Q: The target is a Retrotransposon Copia-like N-terminal domain-containing protein from fabids.

Target sequence: MAENTSATVSILSNPAIAAPNSLIAINATAQLPLKLSPTNYLTWRAQFNALLIGYDLMQYVDGTYPEPPTTINNTVNPTHTLWHRQDQLLLHSIIASVSEKIMPLIASSTTSHMAWEKIKTLYANRSRSRVMSLKERLTATTKGSNSVREFLNTMRSISDELSIIGEPPSDIDLVVHVLNGLGPPFNSRNQLCA

Starting minibinder sequence: MSAEERKQAELAALRAQLAYMQAPERDLALYLIDLAVAGMDDDDDDDDPSGETPEERERRYARIRAGLDELKRQHDEIQVVKDRILAVMAQ

Modelled complex:
Amino acid sequence: MAENTSATVSILSNPAIAAPNSLIAINATAQLPLKLSPTNYLTWRAQFNALLIGYDLMQYVDGTYPEPPTTINNTVNPTHTLWHRQDQLLLHSIIASVSEKIMPLIASSTTSHMAWEKIKTLYANRSRSRVMSLKERLTATTKGSNSVREFLNTMRSISDELSIIGEPPSDIDLVVHVLNGLGPPFNSRNQLCA
Amino acid sequence: MSAEERKQAELAALRAQLAYMQAPERDLALYLIDLAVAGMDDDDDDDDPSGETPEERERRYARIRAGLDELKRQHDEIQVVKDRILAVMAQ
């Protein structure tokens, strides 16, 4: 007859903060301000990174904690089981955080690392190009024949868009762009701003 | 005090310092924009009620130049504090 006394004492000695209580499910709908779209990758990544760092789960998505062997000595490896359950919760969170347009592009991903890398490959260069385009608009925008109010509103709008995507211009950069856009004498004195 | 407690106390002090420095930087930036647009109307064809003499205009431009130098100095000091925060966070 098997003895259950030792198992009962183990349960009491190591209370129910067992593996299910240690697993972390990130609720992307509740904790992220918006779903991934083609235009907001840098913001989405920054906010998701913050959650991953806060929960100490970054190693699953960045590839530095690789999948353990599925078996040890012809038996199921419990380390792999725990790893796989946590990874699948992360994968679900990533999928839940993307828009319906993007979901089919990552649906074949079997790990959180795979989904993360697919998203990075698809959108990192596009987001960089958007930031560069907005920064070029700040530089190129001039008052010209517009009113001062119209010009300053345009500059504010571009700055706000950069802020939304996580790349706010510094106050000194914004002042320099405003001065340059006002034109002579400010743009002919551009070395004052340098 | 534990190492973690010292780290968090240092971060709190640095973040308070950063906030204290950023408010005057923002105020200076806004002031310089106001100086630069002074005397500009929505209709540049009308007489400018400011009546600014060439000497007054050159003094205004000199204040803008000096203000940009000061804004750059403040920005650089703010960057040092931001870099220190990142370094402490990485410990």

A: Every structure and binding outcome here is predicted by computation, not measured.

Q: What does glutamine in place of the binder's Glu25 do?

A: Glu25, on the first helix, sits near the target's Asp171, another negative charge. Predicted binding is much weaker with glutamine, so the starting design remains the incumbent. Gln25 only grazes the target's Ile172. Removing a repulsion would ordinarily help, and the contacts do not explain the loss.

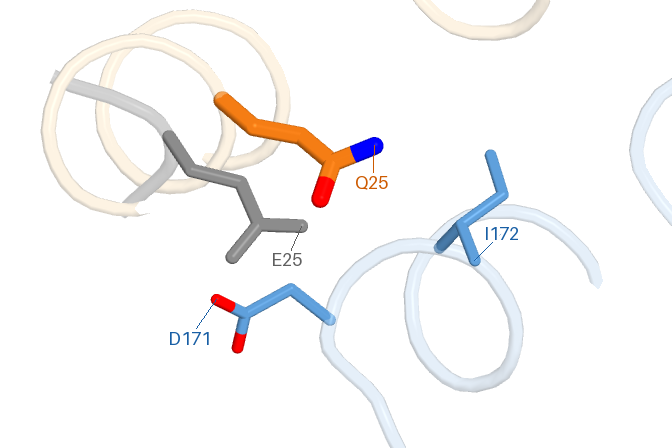
Glutamine (orange) in place of Glu25 (gray), with target residues Asp171 and Ile172 in blue. Dashes in these pictures mark polar contacts in a single prediction; the text counts only contacts that most of the models share.

Q: What about glycine in place of Arg65?

A: Arg65, on the binder's second helix, rests against the target's Leu192 and near its positively charged Arg189. This candidate is predicted to bind better and becomes the incumbent. Gly65 makes no lasting target contact, while the binder's Glu25 now presses against the target's Asp171. Relief of the repulsion between arginines probably outweighs the lost packing.

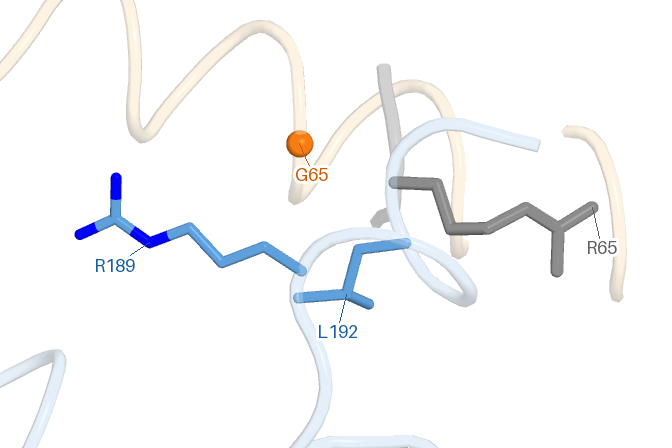
Glycine in place of Arg65, with the target's Arg189 and Leu192.

Q: With Gly65 carried forward, how does alanine in place of Met40 fare?

A: Met40, on the binder's first helix, lies against the target's Val148 and Leu182. The substitution is predicted to impair binding and is dropped. Alanine only brushes the target's Lys143 and Val148. Its methyl group seems too short to replace methionine's hydrophobic packing, even though the binder's Ile64 gains contact with the target's Leu179.

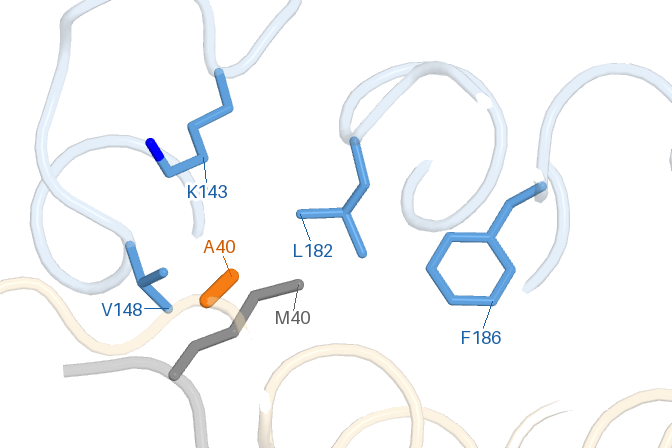
Alanine in place of Met40, with the target's Lys143, Val148, Leu182 and Phe186.

Q: And tyrosine in place of that same Met40, which touches the target's Val148 and Leu182?

A: Predicted binding is about the same, so methionine stays. Tyrosine meets the target's Lys143 and Val148, while the binder's Leu32 and Ile64 pick up the target's Val175 and Leu179, respectively. A bulky ring apparently preserves enough packing, even without Leu182.

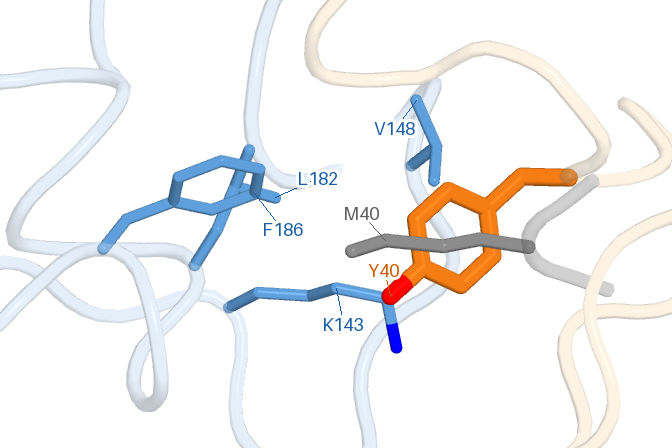
Tyrosine in place of Met40, with the target's Lys143, Val148, Leu182 and Phe186.

Q: What happens with serine in place of Glu25?

A: In the incumbent, Glu25 lies against the target's Asp171 despite their like charges. Predicted binding is stronger with serine, making this candidate the incumbent. Ser25 forms a hydrogen bond to Asp171. Elsewhere in the binder, Asp69 gains a salt bridge to the target's Arg189, Leu71 reaches Asp171, and Lys72 leaves the target's Ile172. Since glutamine also removes the charge, the benefit probably depends on serine's small size and well-placed hydroxyl.

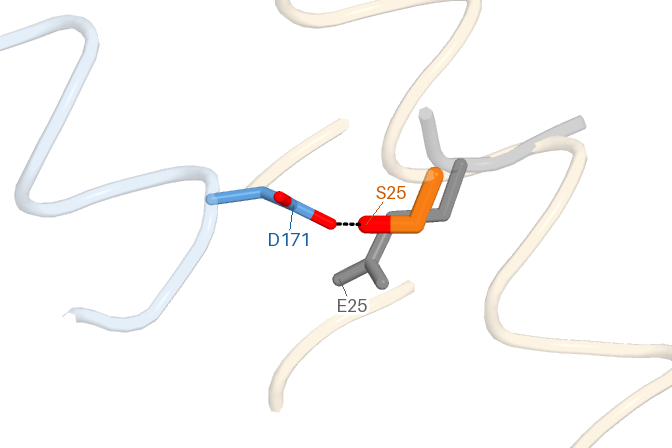
Serine in place of Glu25, with the target's Asp171.

Q: The incumbent now has Ser25 and Gly65. What does proline in place of Met1 do?

A: Met1 begins the binder chain and has no persistent contact with the target. Predicted binding is essentially unchanged, and the substitution is not kept. Proline makes no lasting contact either, so its rigidity probably matters little here.

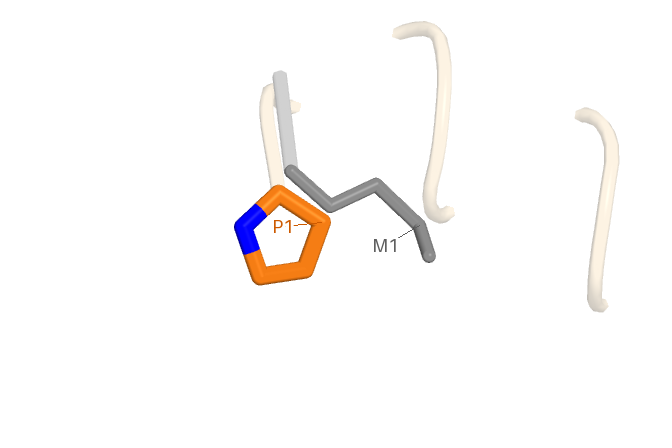
Proline in place of Met1, with the old binder overlaid on the new pose and no target residue near enough to draw.

Q: How about glutamate in place of Leu71?

A: Leu71, on the binder's second helix, nestles against the target's Asp171, Ile172 and Val175. This candidate is predicted to bind far worse, so leucine stays. No reliable bound arrangement emerges, leaving the new contacts unknown. A likely cause is that glutamate puts a charge against hydrophobic side chains while also repelling Asp171.

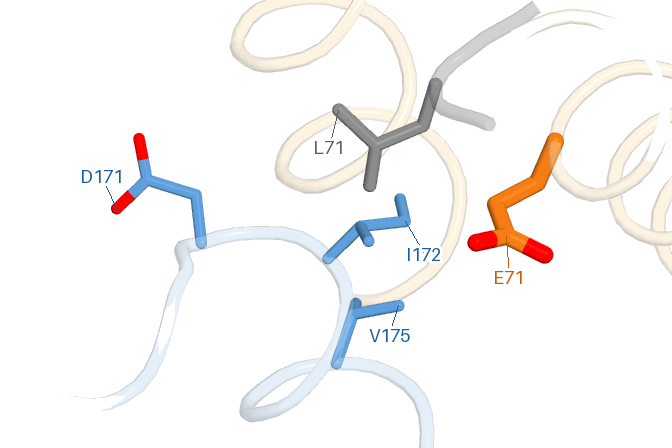
Glutamate in place of Leu71, with the target's Asp171, Ile172 and Val175.

Q: What comes of glycine in place of Glu77?

A: Glu77 is also on the binder's second helix, but does not consistently touch the target. Predicted binding holds about level, and the incumbent stands. Glycine likewise stays out of the interface. It can loosen a helix, but no such cost is evident here.

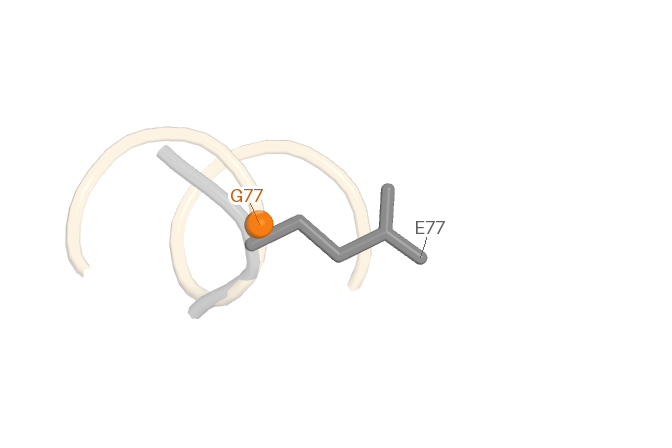
Glycine in place of Glu77, with the old binder overlaid on the new pose and no target residue within drawing range.

Q: And arginine in place of Ser25?

A: The binder's Ser25 supplies a hydrogen bond to the target's Asp171. The substitution is predicted to impair binding severely, so serine is retained. The candidate cannot be placed on the target with confidence. Although arginine's charge complements Asp171, its long side chain may not fit where serine does.

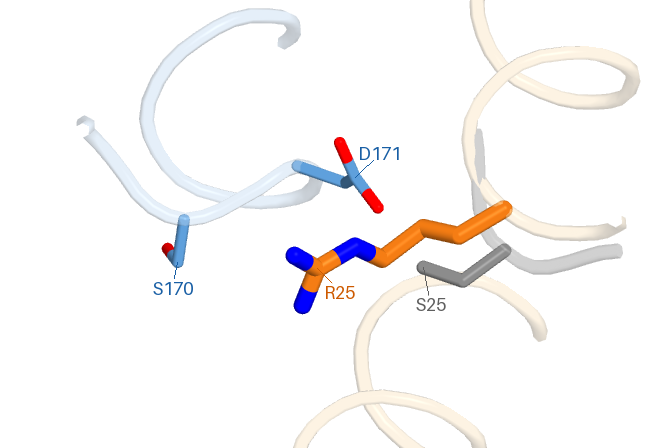
Arginine in place of Ser25, with the variant overlaid on the earlier design's pose beside the target's Ser170 and Asp171.

Q: What does phenylalanine in place of Ala62 do?

A: Ala62, on the binder's second helix, just brushes the target's Leu192. The candidate is predicted to bind about as well as the incumbent, which stays. The ring only skims the target's Leu192 and Cys193, suggesting that extra bulk at this edge buries little useful surface.

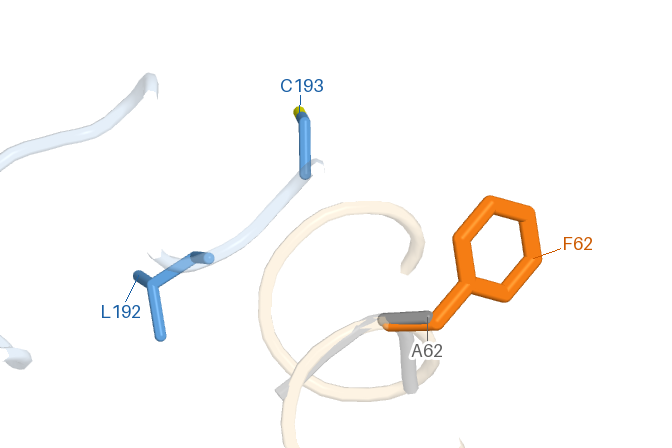
Phenylalanine in place of Ala62, with the target's Leu192 and Cys193.

Q: How does serine in place of Asp44 fare?

A: Asp44 lies in a binder loop, in glancing contact with the target's Lys143, Ser147 and Val148. Predicted binding hardly moves, and aspartate stays. Serine has no regular target contact, so those light touches probably contribute little.

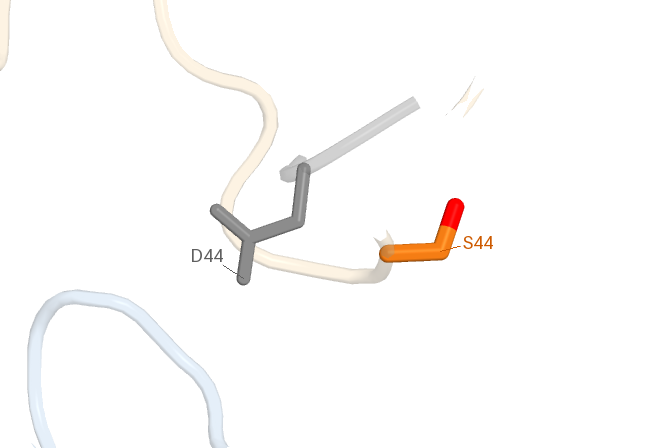
Serine in place of Asp44, with the old binder overlaid on the new pose and no target residue close enough to show.

Q: What about isoleucine in place of Met40?

A: In the current incumbent, Met40 lies against the target's Lys143, Val148, Leu182 and Phe186. Predicted binding is similar with isoleucine, which is not carried forward. Ile40 keeps only Val148, and the binder's Arg26 loses its packing against the target's Asp171. Taken with tyrosine and alanine, this suggests that the position needs enough bulk to meet Val148 firmly, with some freedom of shape.

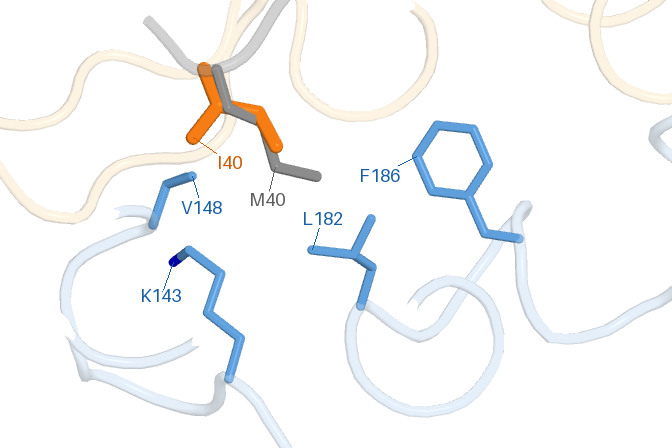
Isoleucine in place of Met40, with the target's Lys143, Val148, Leu182 and Phe186.

Q: What follows from proline in place of Met89?

A: Met89, near the end of the binder's second helix, has no sustained target contact. Predicted binding is much the same, leaving the incumbent in place. Proline does not engage the target either, and any helix disruption is probably confined to the tip.

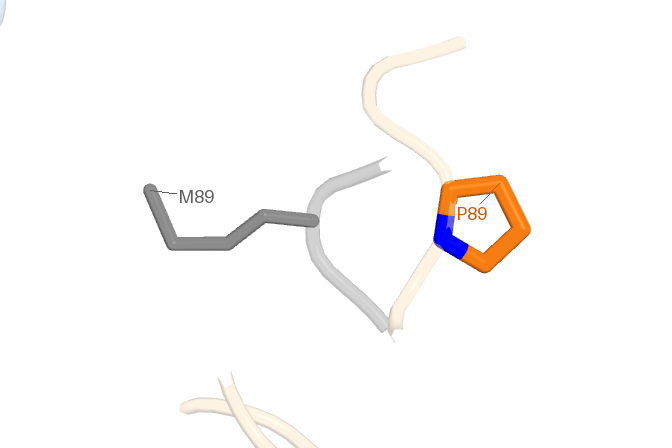
Proline in place of Met89, with the old binder overlaid on the new pose and no target residue near enough to draw.

Q: And isoleucine in place of Leu32?

A: Leu32, on the binder's first helix, lightly touches the target's Val175. The substitution is predicted to leave binding about the same and is not adopted. Isoleucine sits more snugly against Val175, but exchanging such similar hydrophobic side chains apparently brings little net gain.

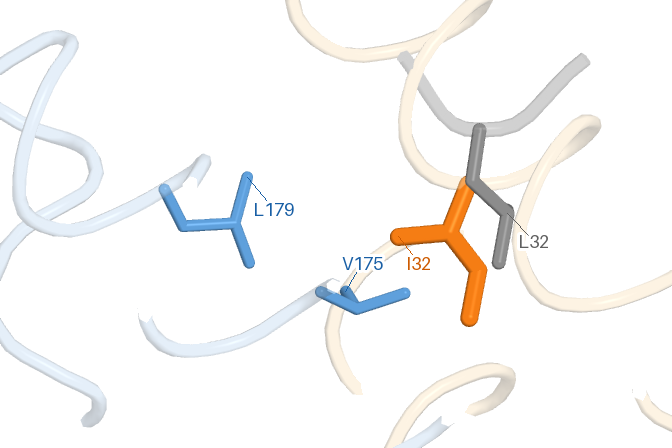
Isoleucine in place of Leu32, with the target's Val175 and Leu179.

Q: What does serine in place of Ala90 do?

A: Ala90, at the far end of the binder's second helix, makes no lasting target contact. There is no clear change in predicted binding, so alanine stays. Serine finds no steady partner on the target, which likely explains the indifference.

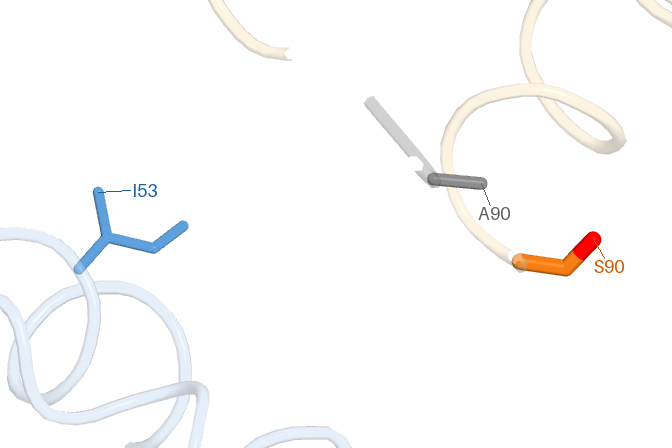
Serine in place of Ala90, with the target's Ile53.

Q: How about phenylalanine in place of Val37?

A: Val37, on the binder's first helix, fits against the target's Val148 and Leu182. Predicted binding is far weaker, and valine is retained. The ring keeps those partners and adds the target's Phe151, Leu152 and Val178, while the binder's Leu68 gains the target's Leu192. However, the binder's Ile33 and Ala36 lose the target's Leu152 and Phe186, respectively. The ring may wedge its neighbours away, so added contacts need not mean a better fit.

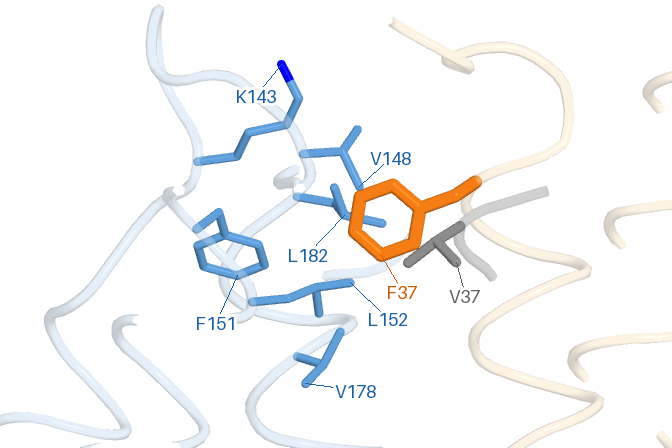
Phenylalanine in place of Val37, with target residues including Val148, Phe151, Leu152, Val178 and Leu182.

Q: What happens with tryptophan in place of Ile33?

A: Ile33, on the binder's first helix, sits against the target's Leu152, Val175 and Val178. This candidate is predicted to bind much worse and is set aside. Its placement on the target is too uncertain to assign contacts. The broad indole ring is probably too large for a hydrophobic patch that isoleucine already fills.

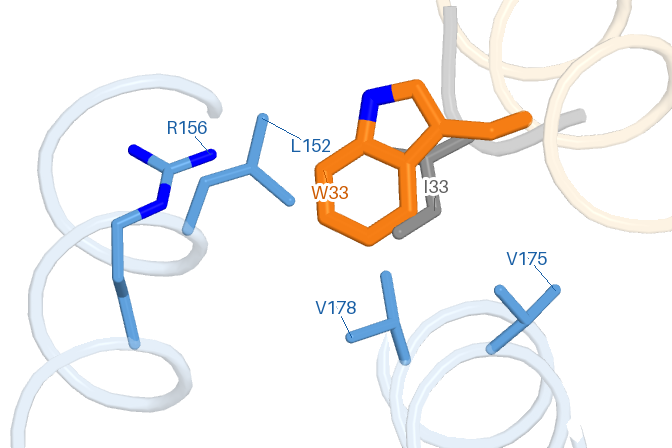
Tryptophan in place of Ile33, with the target's Leu152, Arg156, Val175 and Val178.

Q: Which design is best overall?

A: It has serine in place of Glu25 and glycine in place of Arg65. It is predicted to bind better than the starting design, and its interface is modelled with confidence.

Final sequence: MSAEERKQAELAALRAQLAYMQAPSRDLALYLIDLAVAGMDDDDDDDDPSGETPEERERRYARIGAGLDELKRQHDEIQVVKDRILAVMAQ

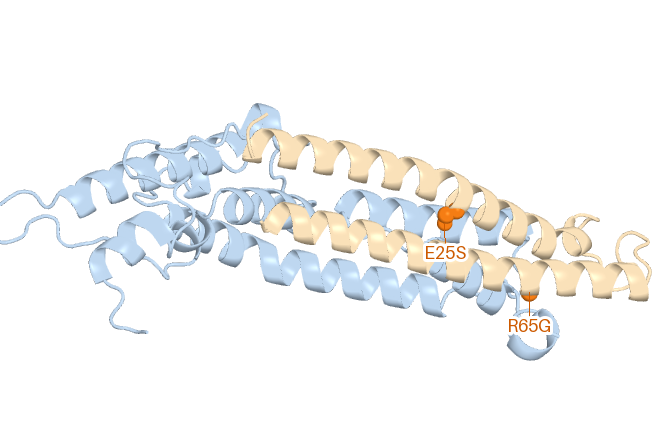
The whole final complex, with the target pale blue, the binder pale orange and the changed residues, Ser25 and Gly65, as orange spheres.

Q: What does this target want from a binder?

A: The predictions favor a closely fitted hydrophobic face. On the binder's first helix, Ile33 meets the target's Leu152, Val175 and Val178, while Val37 meets its Val148 and Leu182. Both appear to need modest aliphatic side chains, whereas position 40 accepts methionine, isoleucine or tyrosine. On the second helix, Leu71 seems best kept hydrophobic against the target's Ile172 and Val175. The binder's Ala36, Tyr61, Ile64, Leu68 and His75 extend this face, though no substitution tests them.

Around that face, the predictions favor complementary polar groups: a small hydrogen-bonding serine at binder position 25, salt bridges from the binder's Arg26 and Asp69 to the target's Asp171 and Arg189, and glycine over arginine at position 65. They argue against large aromatic rings at 33 or 37, a negative charge at 71, a side chain as short as alanine at 40, and glutamine or arginine at 25.